A minibinder against an ASCH domain-containing protein

A tyrosine on a surface loop marks the site considered here, on an ASCH domain-containing protein from Actinomycetes. Beside it a proline and a leucine offer nonpolar surface, and several lysines bring positive charge.

Target sequence: MNTEETQVTDDQQPVEHSLTIRKPYYDLIASGNKTIEVRVGYPKIRKITTGDTLRITCGDDTLITRVTAVRQYESFSAMLDAEDPGAIGGPDMAHDELMAAIRDIYPREKEALGVFALHLALVETSG

Starting minibinder, 63 residues: GPYGQLYKDVFDDVVDEVKERGLEVTAENAYKVYKENDIYNIAGELSEETFKEYIEEFLKEIQ

Structure prediction before any mutation:
């Protein structure tokens, strides 16, 4: 009873998280064109660390990814100066177009939560 | 749905916290988490009635 009920996972056991992503960006991840997901730092996002599994869902569809890096920025502007807009929004995504899309979703004050760039590698799934 | 994309991010986080606490995922439990922290406010605080309507729609969408 004692060790099994209180047994913590070993040091190497990955944590799995789940995020819902809209269809166009889901498809970009599935095709390998989008390798960076950007979120503001709500508690769920802050729990995600390098090495974790991130399950990406869109309706009934699911992709499994591995978090290869987590980078935090003070603003979306700082993030877009450091990260590749094409890796976020697809190969045709321009910097200013991506910033405009971000501003349509996030009021500027939400940058106070921190801007997180989650770098993802597809784990081979249906194969 | 009846709410924008940022609310989906908020609801997803709130539901995650309910699960982390070991609580049943219900509109009531989600509302308690929502109320605890002003980080979830977007254009002001949603009323309890409006929040519960939105979260119930969100829960249908993700199942």
């Amino acid at each position: 009873m004692n060790t099994e009920e209180t047994q913590v996972t070993d040091d190497q056991q990955p944590v799995e998280h789940s995020l819902t992503i809209r269809k166009p960006y889901y498809d970009l991840i599935a095709s390998g064109n989008k390798t960076i997901e950007v979120r503001v730092g709500y508690p769920k996002i802050r729990k995600i660390t390098t090495g974790d599994t991130l399950r990406i869902t869109c309706g009934d569809d699911t992709l499994i990814t591995r978090v290869t890096a987590v980078r935090q920025y003070e603003s979306f502007s700082a993030m877009l100066d450091a990260e590749d807009p094409g890796a976020i929004g697809g190969p045709d995504m321009a910097h200013d177009e991506l910033m405009a899309a971000i501003r349509d979703i996030y009021p500027r004050e939400k940058e106070a939560l921190g801007v997180f760039a989650l770098h993802l590698a597809l784990v081979e799934t249906s194969g | 749905g009846p709410y924008g994309q940022l609310y989906k991010d908020v609801f997803d986080d709130v539901v995650d916290e309910v699960k982390e606490r070991g609580l049943e995922v219900t509109a009531e439990n989600a509302y308690k988490v929502y109320k605890e922290n002003d980080i979830y406010n977007i254009a002001g605080e949603l009323s309890e009635e409006t929040f519960k309507e939105y979260i119930e729609e969100f829960l249908k969408e993700i199942q």

All structures and outcomes here are computed rather than measured, so each statement about binding is a prediction from a modeled interface.

The starting binder meets the target with its first helix and a loop. On the helix, L6 lies against target Y106, P107 and K110, while V10 and D13 touch target Y42. Binder D9, D12, D16 and E17 form salt bridges among target R39, K44 and K47. From the loop, binder I39 and Y40 also reach target Y42. Each trial makes replacements in the binder and is compared with the parent sequence, the best design up to that point.

The first trial is L6Y+V14I, after which binding to the target is predicted to be greatly reduced. Both positions lie in the first helix, where L6 rests on the target and V14 has no lasting contact. The variant cannot be placed reliably. A bulkier, more polar tyrosine may not fit the leucine's place, although the pair does not isolate that effect.

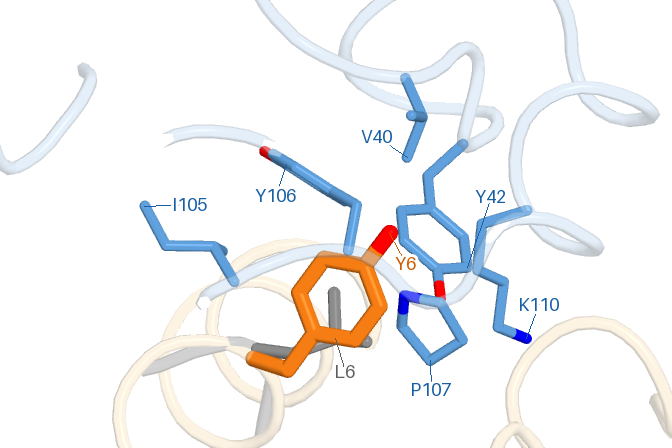
L6Y laid onto the parent's pose near target Y106, P107 and K110, with the old side chain gray, the new one orange and target residues blue. In every panel, a dashed line is a polar contact in that particular model; the text goes by what most predictions agree on, which may be fewer bonds.

It seems that L6F+E20R, when placed in the parent sequence, is strongly unfavorable to predicted binding. No dependable pose emerges. Phenylalanine puts a rigid ring at position 6, and arginine puts a positive charge where binder E20 grazes target K47. Either crowding or repulsion could contribute.

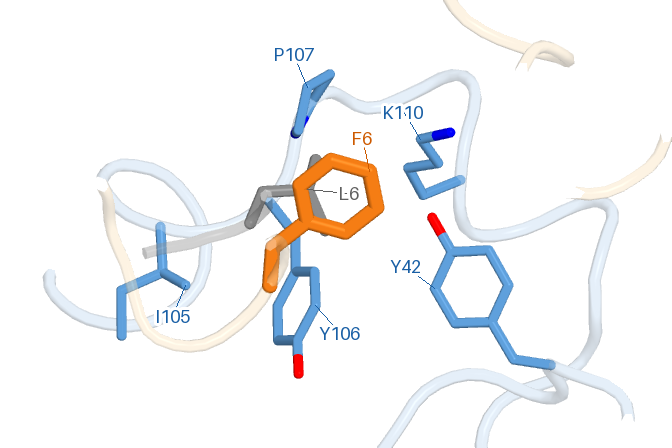
L6F beside target Y42, Y106, P107 and K110.

Predicted binding with I39V worsens sharply. In the binder's loop, I39 lies against target Y42, P43 and L113, and its backbone hydrogen bonds to Y42 and K110. Valine, one carbon smaller, keeps only P43 and L113. Binder Y40 gains contact with P43, but the salt bridge from binder D12 to target K44 disappears. In this parent, isoleucine's extra reach appears to help seat the loop.

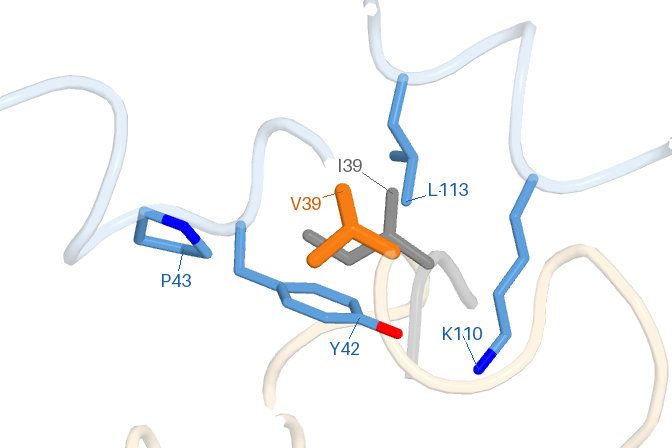
I39V among target Y42, P43, K110 and L113.

Binding after D16Y+I39W is expected to be far weaker, and the modeled complex has no reliable arrangement. The helix replacement removes the carboxylate that pairs with target K47, while the loop replacement brings a large indole to the surface formed by target Y42, P43 and L113. Lost attraction and poor fit are both plausible.

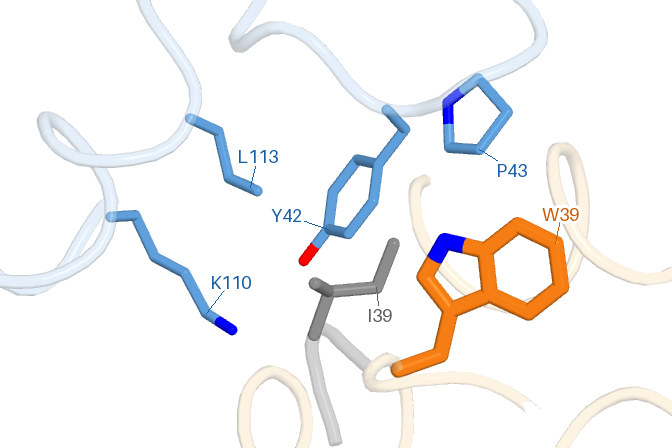
I39W laid onto the parent's pose, with target Y42, P43, K110 and L113.

Q5W+D13F appears highly unfavorable to computed binding. Binder Q5 only brushes target R22 and I105, but D13, further along the helix, fits against target Y42, P43 and K44 and hydrogen bonds to the K44 backbone. A phenyl ring cannot make that bond. This may matter, though the variant's pose is too uncertain to tell.

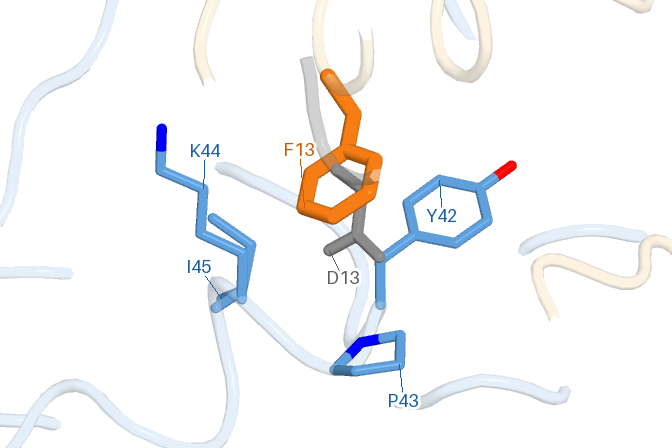
D13F beside target Y42, P43 and K44.

With Q5E+I39E, predicted binding worsens greatly. Position 5 stays marginal, and E39 retains only target L113 among the isoleucine's partners. The binder shifts: its D12 leaves target K44 for R22, its D13 loses target P43, and its D9 makes new contacts with target Y42 and Y106. A carboxylate probably suits the nonpolar patch under position 39 poorly, despite the positive charge nearby.

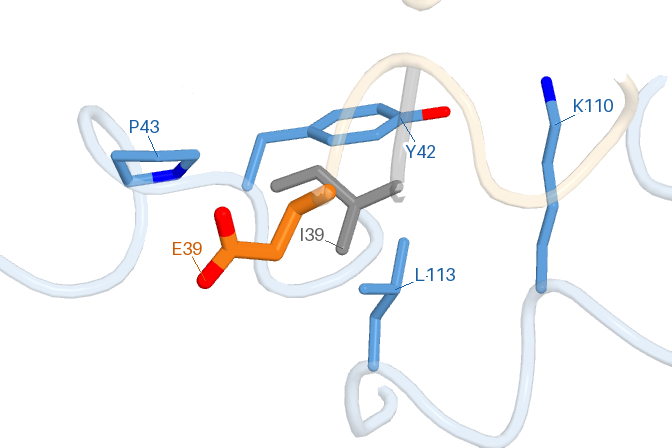
I39E with target Y42, P43, K110 and L113.

Binding after L6Y alone is predicted to fall steeply. The leucine's packing against target Y106, P107 and K110 gives way to a complex with no trustworthy pose. This replacement is therefore sufficient for a large loss without V14I. Together with the phenylalanine variant, it suggests that this spot accommodates a branched aliphatic group better than a ring.

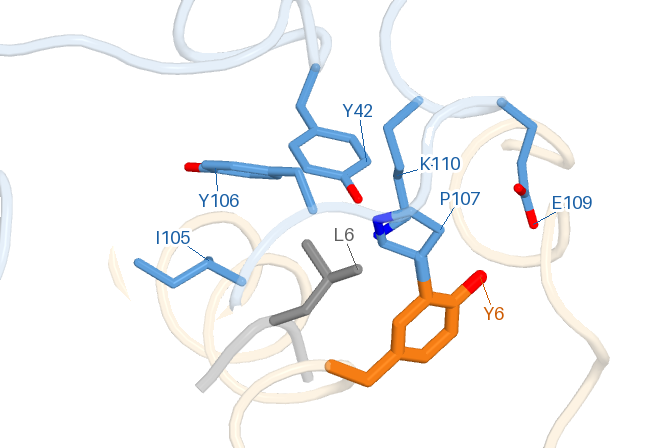
L6Y beside target Y106, P107, E109 and K110.

Placed in the parent sequence, D13N+D16P seems very unfavorable to modeled binding. The binder finds no clear placement. Asparagine removes the charge beside the target K44 backbone, and proline removes the acid paired with target K47. Proline also lacks the amide hydrogen that a helix needs, so it may distort this face of the binder.

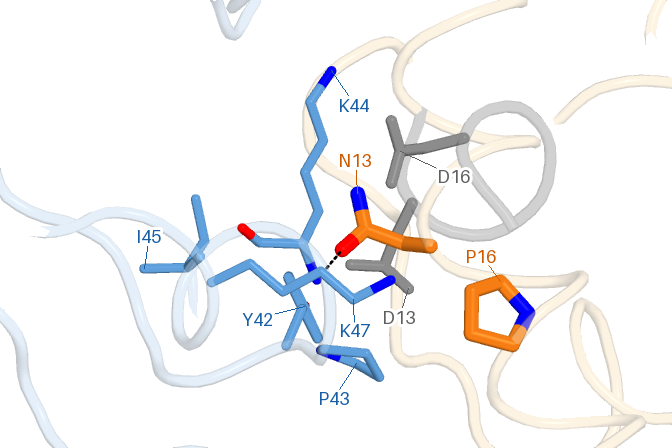
D13N+D16P facing target Y42, P43, K44 and K47.

Predicted binding with V10M improves. Both side chains extend from the helix to target Y42, and the gain comes despite the loss of the salt bridge between binder E17 and target K47. Methionine is longer and more flexible, with a polarizable sulfur, and may fit the aromatic ring more closely. V10M is carried forward.

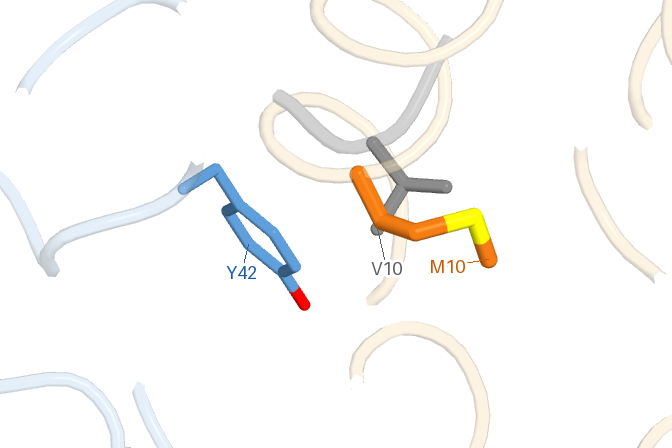
V10M against target Y42.

Binding after Y40W is computed to be much reduced. The binder's loop tyrosine touches target Y42, and tryptophan keeps that contact while adding target P43. The contacts do not explain the loss, but they show that touching more of the target need not help.

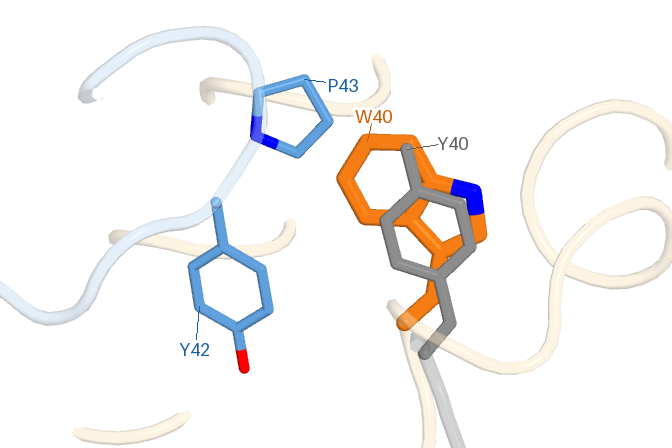
Y40W with target Y42 and P43.

It seems that I42V is unfavorable to predicted binding, though less severely. Binder I42, in the loop, lies against target E109, K110 and L113, and valine no longer reaches E109. Meanwhile the salt bridge to target K47 passes from binder E20 to E17. The shorter side chain probably covers this target helix less fully.

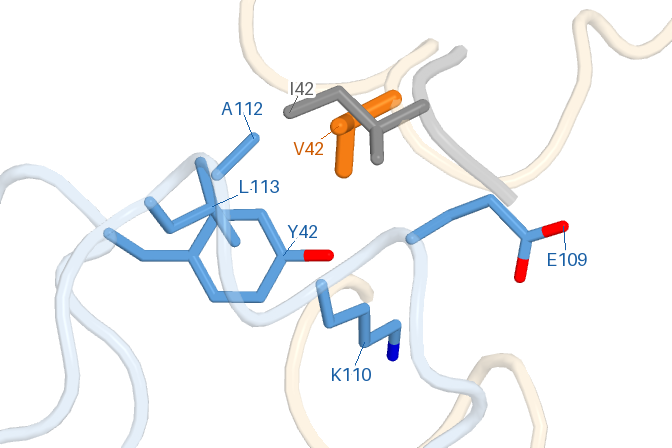
Binder I42V beside target E109, K110, A112 and L113.

Modeled binding with D13W+E20Q worsens markedly, and no convincing pose remains. Tryptophan replaces the small acid that hydrogen bonds to the target K44 backbone, and glutamine cannot keep the salt bridge from position 20 to target K47. As with phenylalanine, a ring may be too large at position 13, but again a second replacement clouds the reading.

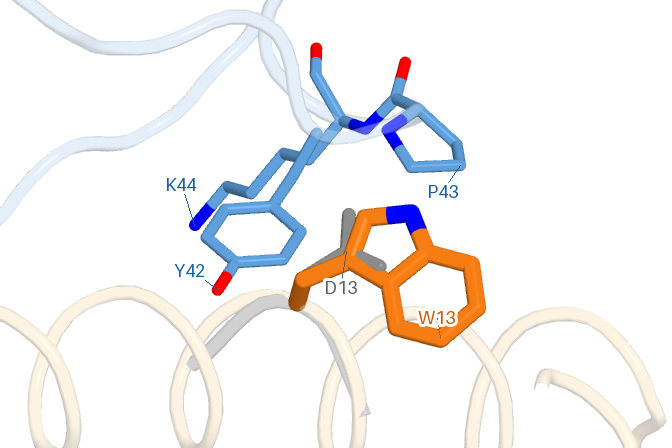
D13W laid onto the parent's pose, with target Y42, P43 and K44.

After M10I+I39L, binding is predicted to be far lower. Binder I10 still touches target Y42, whereas L39 loses it and keeps target P43 and L113. The salt bridges from binder D12 and D16 to target K44 and K47 vanish, although binder E17 regains K47. Both replacements remain hydrophobic, which points to side-chain shape at one or both positions.

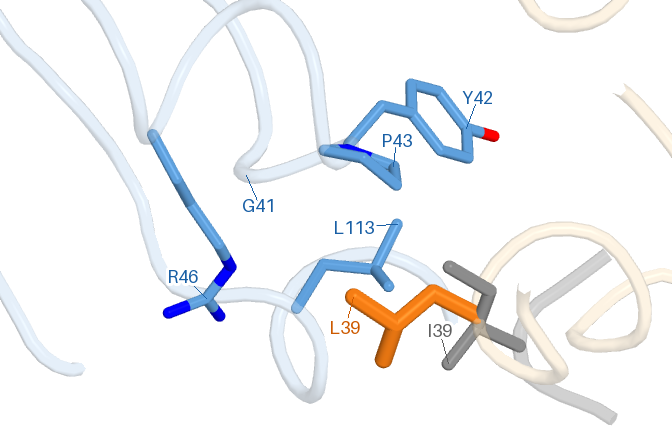
I39L among target Y42, P43, R46 and L113.

M10F+E20S looks strongly unfavorable to computed binding. Phenylalanine stays against target Y42, but serine gives up the salt bridge to target K47. Binder D16 also moves its bridge from K47 to target K44, and binder D12 loses its own. The loss could reflect weaker charge pairing, a stiff ring at position 10, or both.

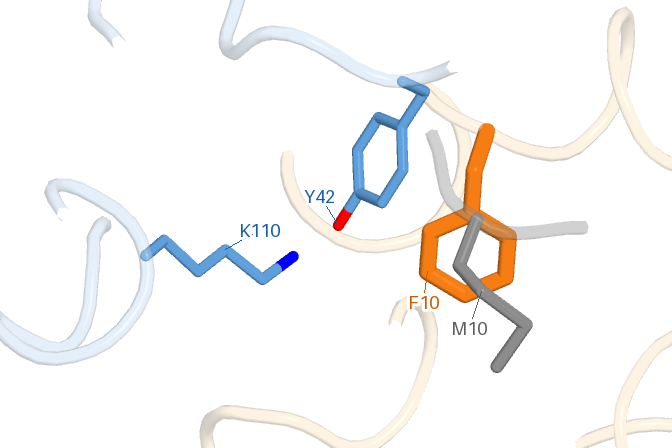
M10F near target Y42 and K110.

Predicted binding with D13S+E17Q improves. Serine preserves the contact with target Y42 and the hydrogen bond to the target K44 backbone, but no longer touches target P43. Binder Q17 and Y40 now meet that proline, while binder I42 loses target E109. A small hydroxyl side chain may keep the bond while making room for its neighbors. Neither replacement is tested alone, and both enter the parent sequence.

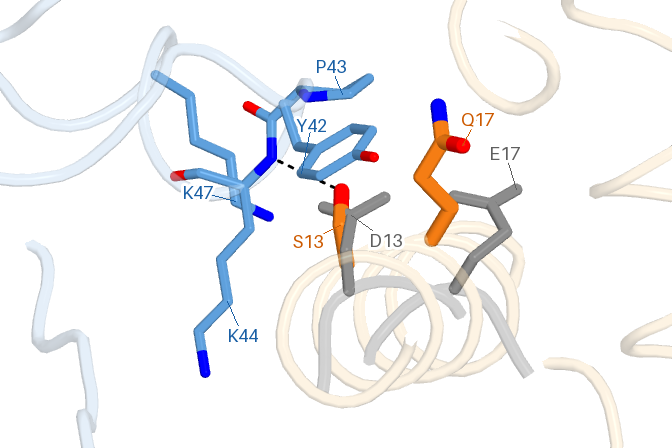
D13S+E17Q facing target Y42, P43, K44 and K47.

Binding after M10V+I39V is expected to drop greatly. Position 10 still touches target Y42, and position 39 still touches target P43 and L113, though binder I42 loses target A112. These modest changes say little about so large a decline. Two shortened side chains may simply pack less snugly.

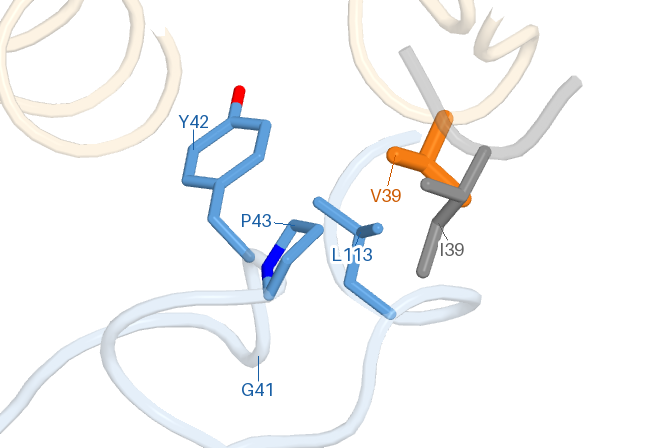
I39V with target G41, Y42, P43 and L113.

It seems that Q17E+N41R, placed in the parent sequence, is favorable to predicted binding. Restoring glutamate at helix position 17 removes its contact with target P43, and loop position 41 has no persistent target contact before or after. Direct contacts therefore leave the gain unexplained. Both replacements are kept.

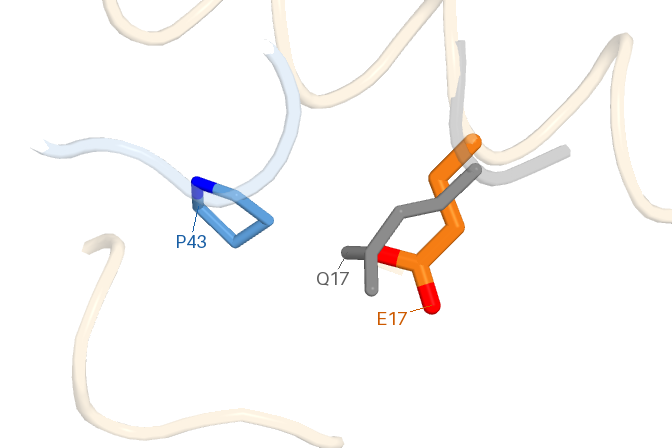
Q17E near target P43.

With I39V in this parent, predicted binding holds about level. Both isoleucine and valine touch target P43 and L113, and binder I42 gains target K110. The same replacement is costly in the starting design, perhaps because there I39 also has contacts with target Y42 and K110 to lose. The parent sequence retains isoleucine.

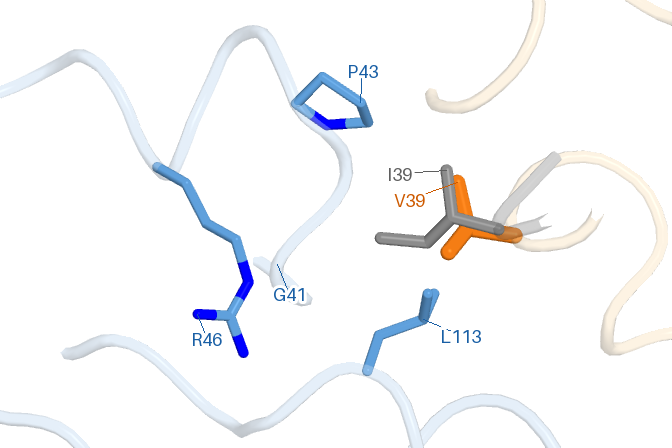
I39V beside target G41, P43, R46 and L113.

The best design overall carries V10M+D13S+N41R. It is predicted to bind far better than the start, with a confidently modeled interface.

Final sequence: GPYGQLYKDMFDSVVDEVKERGLEVTAENAYKVYKENDIYRIAGELSEETFKEYIEEFLKEIQ

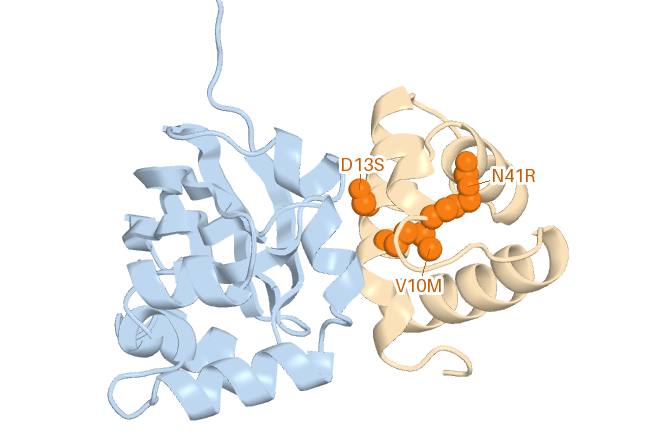
The final complex, with the target pale blue, the binder pale orange and side chains that differ from the start as orange spheres.

The predictions favor a binder that surrounds target Y42, here with D9, M10 and S13 from the helix and Y40 from the loop. They prefer flexible methionine at binder position 10, and a small side chain at 13 that can hydrogen bond to the target K44 backbone. Aliphatic groups suit the neighboring surface: binder L6 on target P107, I39 on target P43 and L113, and I42 on target A112 and L113. Acids complete the interface, with binder D9 paired to target K110, D12 to target K44, and D16 and E20 to target K47.

The predictions disfavor tyrosine at binder position 6, tryptophan at 40 and valine at 42, while tolerance of valine at 39 depends on the surrounding sequence. On the weaker evidence of paired replacements, they also argue against rings at 10 or 13, proline within the helix, a charged or bulky group at 39, and removal of the acids facing target K47.